Engineer: What surface does this 71-residue minibinder cover on Alba, the archaeal DNA/RNA-binding protein?

The target is: MSEASEAVVLIGRKPTMNYVLATTMPLSEGKTVVLKARGRAISKAVDVAQVVTRRFVQDAEIQSVSIGTEEGRVGQDGRPRSVSTIEIRIAPKKSSAKKK

The starting binder is: SFFSSSEDRENKKAIRAFVESLLNNPEAFERMSARHLLQILYAPREFAEGDPELLKLIDEAIALVERRASQ

Structure prediction before any mutation:
């Protein structure tokens, strides 16, 4: 399994188009891209995946979506914080290499 | 649409920054093929509709990539 063929994009507070461009570049080179987001950034990660596959790299596909929870470290007030997470894997379509 | 009107300005700024980066320092993009650069440049042209200055900037970058590819 080649980990070197994957790129990770951490979705944060920058404009959506920044992450779209950062995802499109490695996808255009044939790499798999994993979008990672937490909490309120999750909606933006989904938007990025949709814009990329519908407008930028039409021969890429969303391979998987995984949701989860991260337990935050126990803070200074002694309370643990949990946050929802998402990972979206996008890769070039293998169907473009098929005979069909 | 995937973008709100409040994000429209910020998204255009991101496109502009990318295009200017390519125009001002094309050597940073030499590892990308002309096909990939054109793909990235053509896709946001629709988003630049109604912004003739940004559209012109994108088209300048397209011309640069096409000229370099023909050499």
């Amino acid at each position: 399994m080649s980990e070197a063929s994957e790129a990770v994009v951490l979705i944060g507070r920058k404009p959506t188009m920044n992450y779209v461009l950062a995802t499109t570049m490695p996808l255009s080179e044939g790499k798999t891209v994993v979008l990672k987001a937490r909490g309120r950034a999750i909606s933006k990660a989904v938007d990025v995946a949709q814009v990329v596959t519908r407008r930028f790299v039409q021969d890429a596909e969303i391979q998987s979506v995984s949701i989860g929870t991260e337990e935050g470290r126990v803070g200074q007030d002694g309370r643990p914080r949990s946050v929802s997470t998402i990972e979206i894997r996008i890769a070039p379509k293998k169907s473009s290499a098929k005979k069909k | 649409s995937f973008f709100s009107s409040s994000e429209d300005r910020e998204n255009k700024k991101a496109i502009r920054a990318f295009v200017e980066s390519l125009l001002n320092n094309p050597e940073a993009f030499e590892r990308m093929s002309a096909r990939h650069l054109l793909q990235i440049l053509y896709a946001p042209r629709e988003f630049a509709e109604g912004d003739p200055e940004l559209l012109k900037l994108i088209d300048e970058a397209i011309a640069l990539v096409e000229r370099r590819a023909s050499q």

Analyst: A mostly helical face, where Alba's hydrophobic M17, L21, M25, V51 and F56 lie alongside polar residues such as T16, S28 and R55. The binder meets it with two helices and nearby loops. All structures and outcomes here are computed predictions, untested by experiment. Each mutant is compared with the parent sequence, the best design so far.

Engineer: What happens to affinity when I40W is introduced into the binder?

Analyst: Predicted affinity falls. I40, on helix 2, rests against Alba's T24 and M25. Tryptophan cannot be placed with confidence, perhaps because it is too bulky.

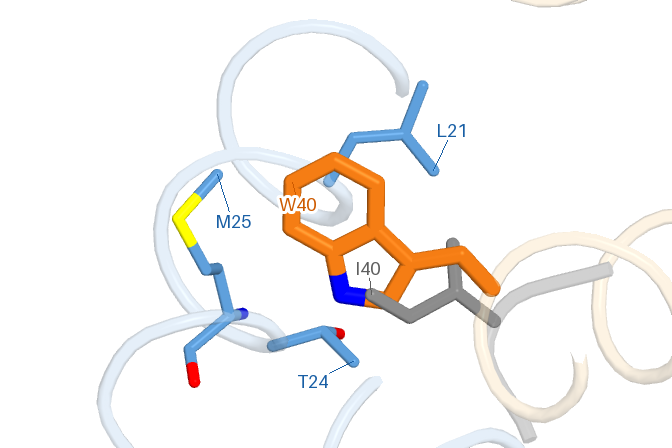
I40W, with the old side chain in gray, the new in orange, and Alba's L21, T24 and M25 in blue. The close-ups each come from a single predicted structure, whose polar contacts are dashed; the text follows the consensus of the predictions, so the two can differ.

Engineer: How's binding affected by P44A?

Analyst: Very positively, in the prediction. Proline lies against Alba's F56 and alanine only grazes it, so contacts don't explain the gain. Removing proline may let helix 2 form more regularly. P44A joins the parent sequence.

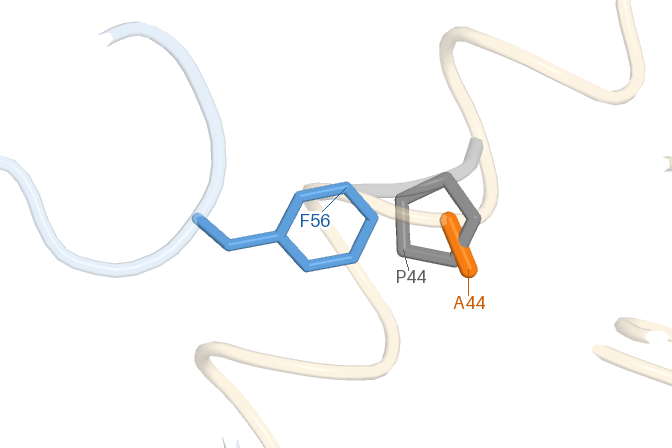
P44A beside Alba's F56.

Engineer: Does A14H do anything to binding at all?

Analyst: Yes, it is predicted to weaken it greatly. This helix 1 alanine nestles against Alba's M17 and N18, while histidine's placement is uncertain. There may be too little room for a ring.

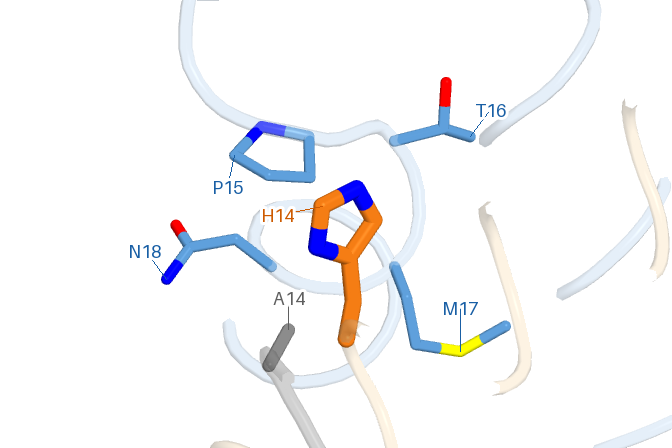
A14H with Alba's P15, T16, M17 and N18.

Engineer: What happens to affinity with H36K?

Analyst: Predicted affinity rises, and H36K is kept. Both residues touch Alba's S28 from helix 2 and hydrogen-bond to its backbone, so the benefit may be indirect: binder M32 now reaches S28, and binder E7 gains a hydrogen bond to the backbone of Alba's T16.

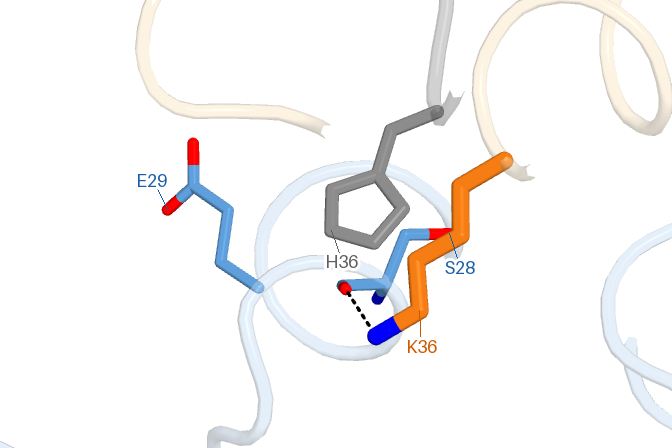
H36K near Alba's S28 and E29.

Engineer: How's binding affected by F47Y?

Analyst: It isn't, really, as modelled, so F47 stays. Either ring, on helix 2, meets Alba's M17 and F56, and the hydroxyl finds no new partner.

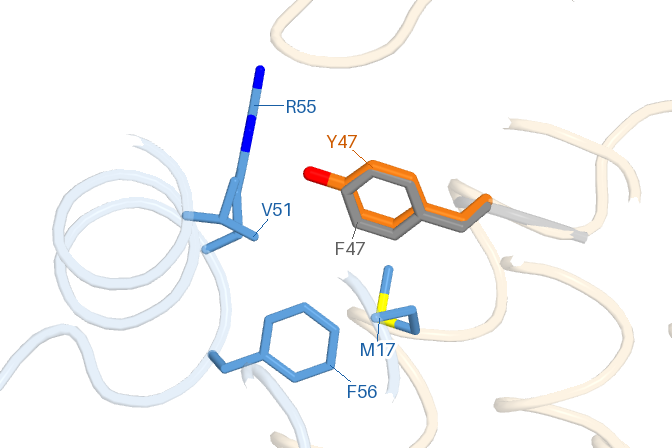
F47Y among Alba's M17, V51, R55 and F56.

Engineer: Does I40Y change binding?

Analyst: Yes, it weakens predicted binding. Tyrosine keeps Alba's F56 but trades T24 for L21 and M25. Although binder Q39 gains hydrogen bonds, binder E7 loses its bonds to Alba's T16 and approaches the like-charged D47. The larger ring may shift the whole binder.

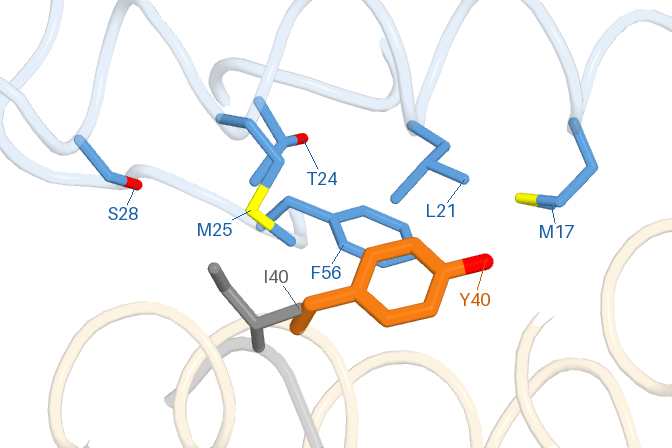
I40Y with Alba's L21, T24, M25 and F56.

Engineer: What does F2M do to affinity?

Analyst: Computed affinity holds steady, and F2 stays. In the binder's opening loop, phenylalanine covers Alba's D47, Q50 and V51. Methionine reaches only V51, suggesting the other contacts add little.

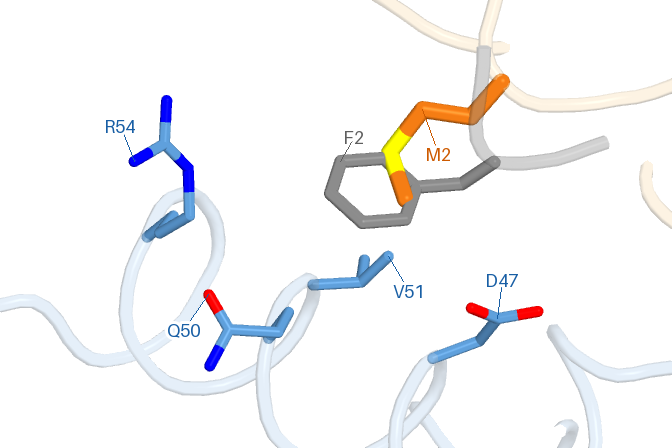
F2M near Alba's D47, Q50, V51 and R54.

Engineer: How's binding affected by F47A?

Analyst: Negatively, in the prediction. The ring spans Alba's M17 and F56, whereas alanine just brushes M17. Since tyrosine is tolerated, the cost is probably lost hydrophobic coverage.

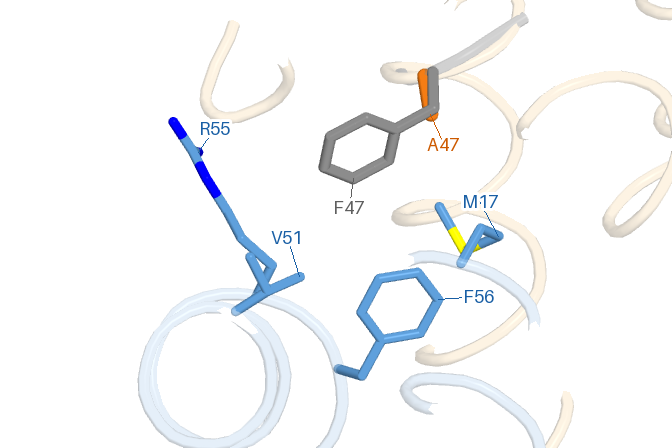
F47A among Alba's M17, V51, R55 and F56.

Engineer: Does E46Q+F47M do anything to binding?

Analyst: Yes, modelled binding weakens sharply. On helix 2, glutamine gives up E46's salt bridge to Alba's R55, while methionine still touches Alba's M17 and F56. The lost charge pair is a plausible cause, but neither substitution appears alone.

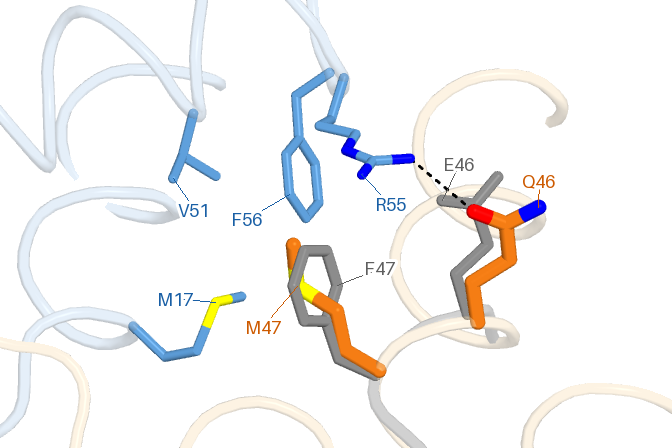
E46Q+F47M with Alba's M17, V51, R55 and F56.

Engineer: What happens to affinity with F2Y?

Analyst: It is expected to hold steady, so F2 remains. Tyrosine keeps the ring's contacts and adds a hydrogen bond to Alba's R54, which may merely replace bonds to water.

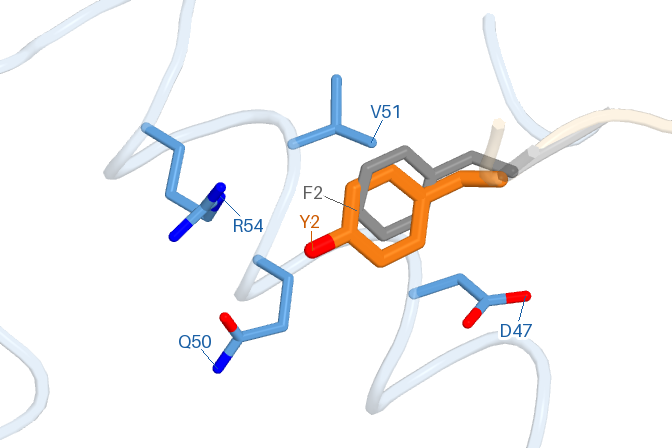
F2Y beside Alba's D47, Q50, V51 and R54.

Engineer: How's binding affected by A14V+A44L?

Analyst: Positively, by prediction, and both enter the parent sequence. Valine keeps Alba's M17 and N18 and adds P15. Leucine settles against Alba's M17 and F56, where alanine hardly reaches F56. Both plausibly fill space around M17, though their contributions can't be separated.

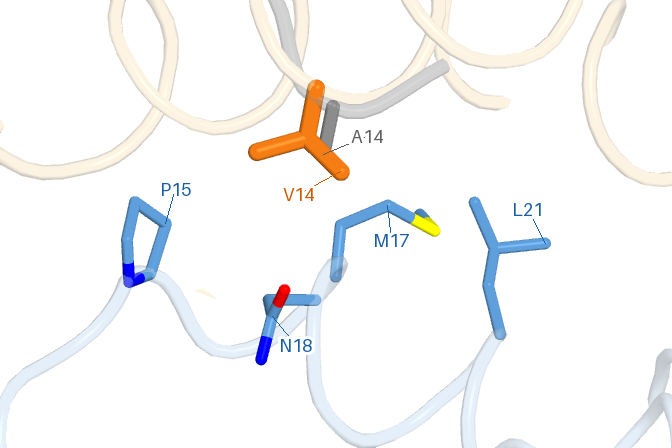
A14V with Alba's P15, M17, N18 and L21.

Engineer: Does F3V do anything to binding?

Analyst: Not really, it's predicted to be neutral, and F3 stays. This loop phenylalanine touches Alba's T16, M17 and V51, while valine makes no lasting contact. The contacts don't explain why that loss is tolerated.

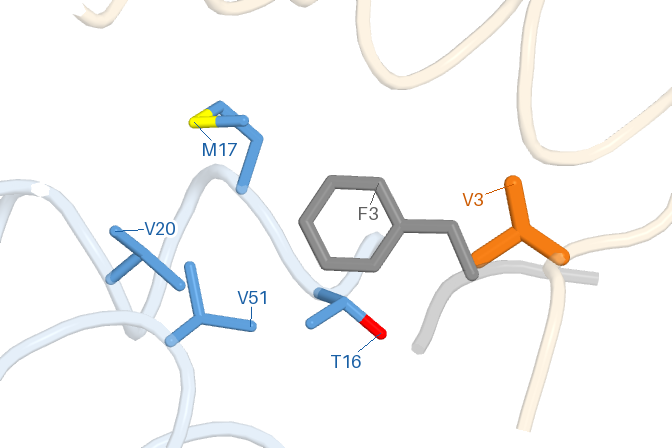
F3V near Alba's T16, M17, V20 and V51.

Engineer: What happens to affinity in the N11F mutant?

Analyst: Predicted affinity falls steeply. From helix 1, asparagine hydrogen-bonds to the backbone of Alba's T16 and M17. Phenylalanine lies against those residues and P15 but cannot make such bonds, and packing is apparently no substitute.

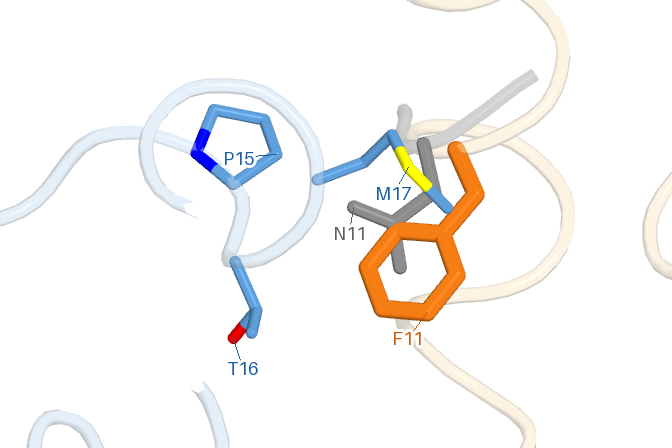
N11F beside Alba's P15, T16 and M17.

Engineer: How's binding affected by F2Y, now that the parent sequence has V14 and L44?

Analyst: Hardly at all, as computed. Tyrosine again adds a hydrogen bond to Alba's R54 while keeping the same packing, and it isn't adopted.

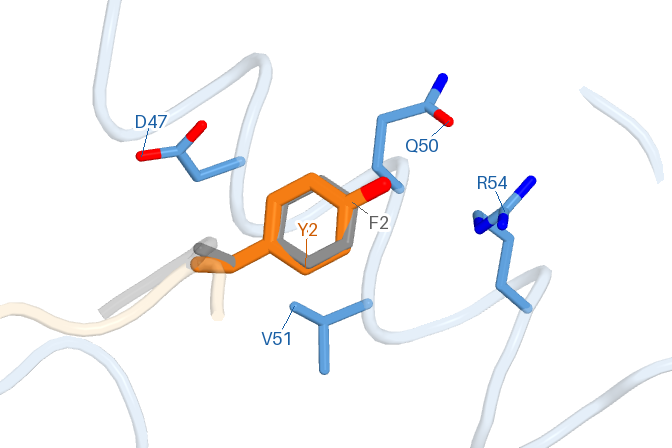
F2Y with Alba's D47, Q50, V51 and R54.

Engineer: Does I40D alter binding?

Analyst: Yes, it is predicted to weaken it. Aspartate hydrogen-bonds to Alba's T24 but loses isoleucine's contact with F56. A charge is probably costly in such hydrophobic surroundings.

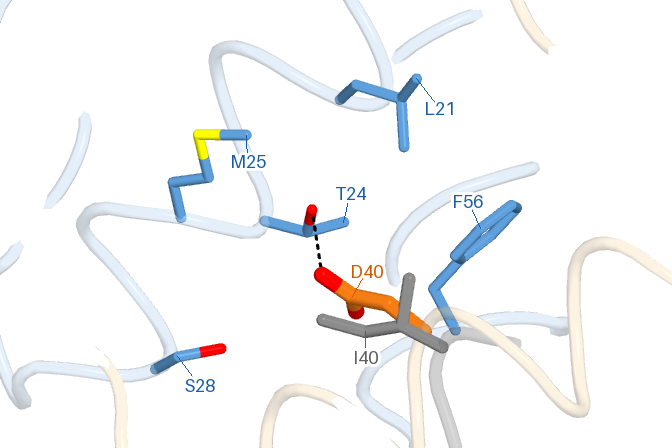
I40D among Alba's L21, T24, M25, S28 and F56.

Engineer: What does E10S do to affinity?

Analyst: Modelled affinity holds steady, and E10 stays. Either side chain leans on Alba's P15 from helix 1, so the charge seems unnecessary.

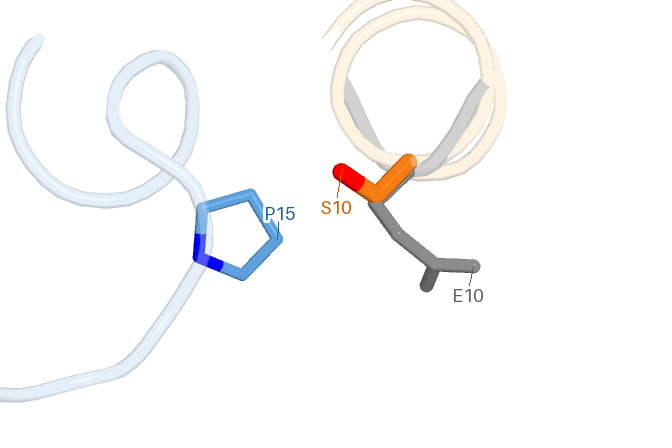
E10S beside Alba's P15.

Engineer: How's binding affected by R31W?

Analyst: It isn't, really, in the prediction, so R31 remains. This loop arginine skims Alba's E29, while tryptophan spreads across M25, S28 and E29. The contacts don't reveal why wider coverage brings no benefit.

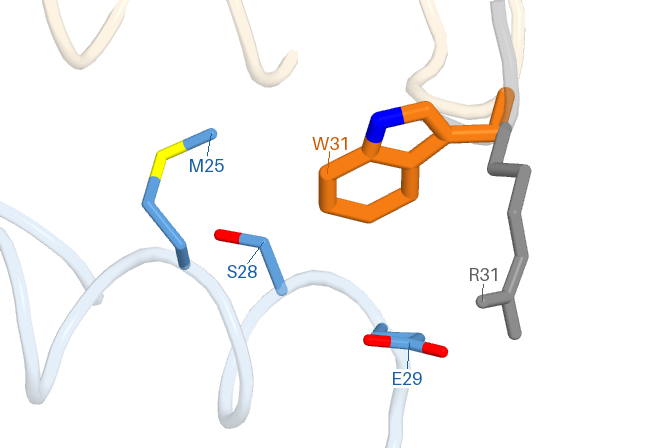
R31W near Alba's M25, S28 and E29.

Engineer: Does A43I do anything to binding?

Analyst: Not really, it's computed to be neutral and isn't kept. On helix 2, alanine touches Alba's F56, and isoleucine adds R55. However, binder I40 and F47 lose F56, and binder N11 loses its bond to Alba's T16, possibly cancelling any gain.

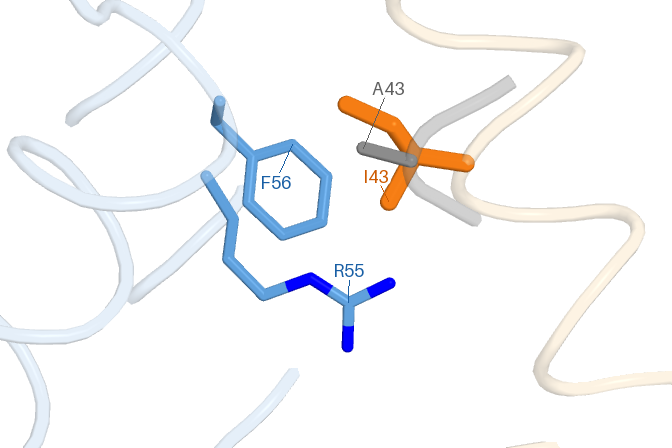
A43I beside Alba's R55 and F56.

Engineer: What happens to affinity with A43V?

Analyst: Predicted affinity holds steady, so A43 stays. Valine also reaches Alba's R55 as well as F56, without those losses, suggesting the extra contact is worth little.

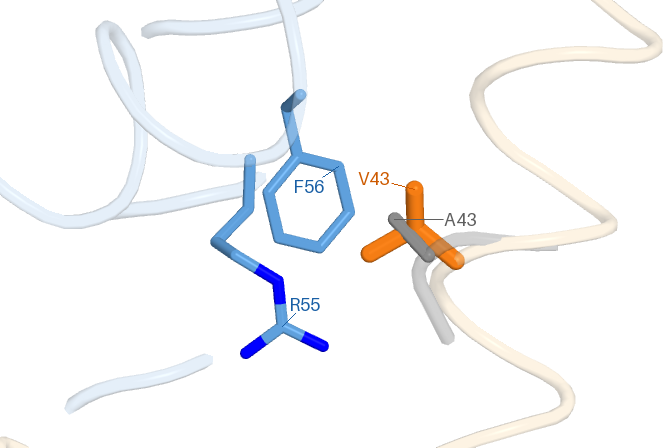
A43V with Alba's R55 and F56.

Engineer: Which design comes out best overall?

Analyst: The one carrying A14V+H36K+P44L, with position 44 reached by way of alanine. It is predicted to bind far better than the start, with a confidently modelled interface. There, binder K36 forms a salt bridge with Alba's D59, and binder E7 with Alba's K44.

Its sequence is: SFFSSSEDRENKKVIRAFVESLLNNPEAFERMSARKLLQILYALREFAEGDPELLKLIDEAIALVERRASQ

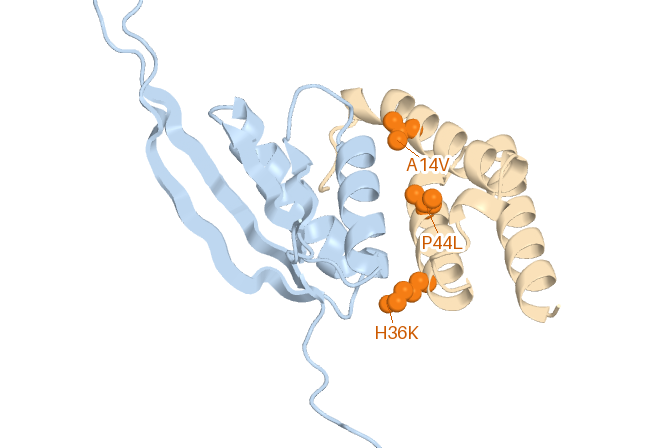
The whole final complex, with Alba in pale blue, the binder in pale orange, and side chains that differ from the start as orange spheres.

Engineer: So what does this target want from a binder?

Analyst: The predictions favor fitted hydrophobic side chains around Alba's M17 and F56: on the binder, isoleucine at 40, an aromatic ring at 47, and valine at 14 together with leucine at 44. They also favor N11 for hydrogen bonds to Alba's backbone, lysine over histidine at 36, and probably E46 opposite Alba's R55.

Binder positions 2, 3, 10, 31 and 43 tolerate the substitutions tried, without clear gain. The predictions argue against proline at 44, histidine at 14, phenylalanine at 11, large rings or aspartate at 40, alanine at 47, and the E46Q+F47M pair.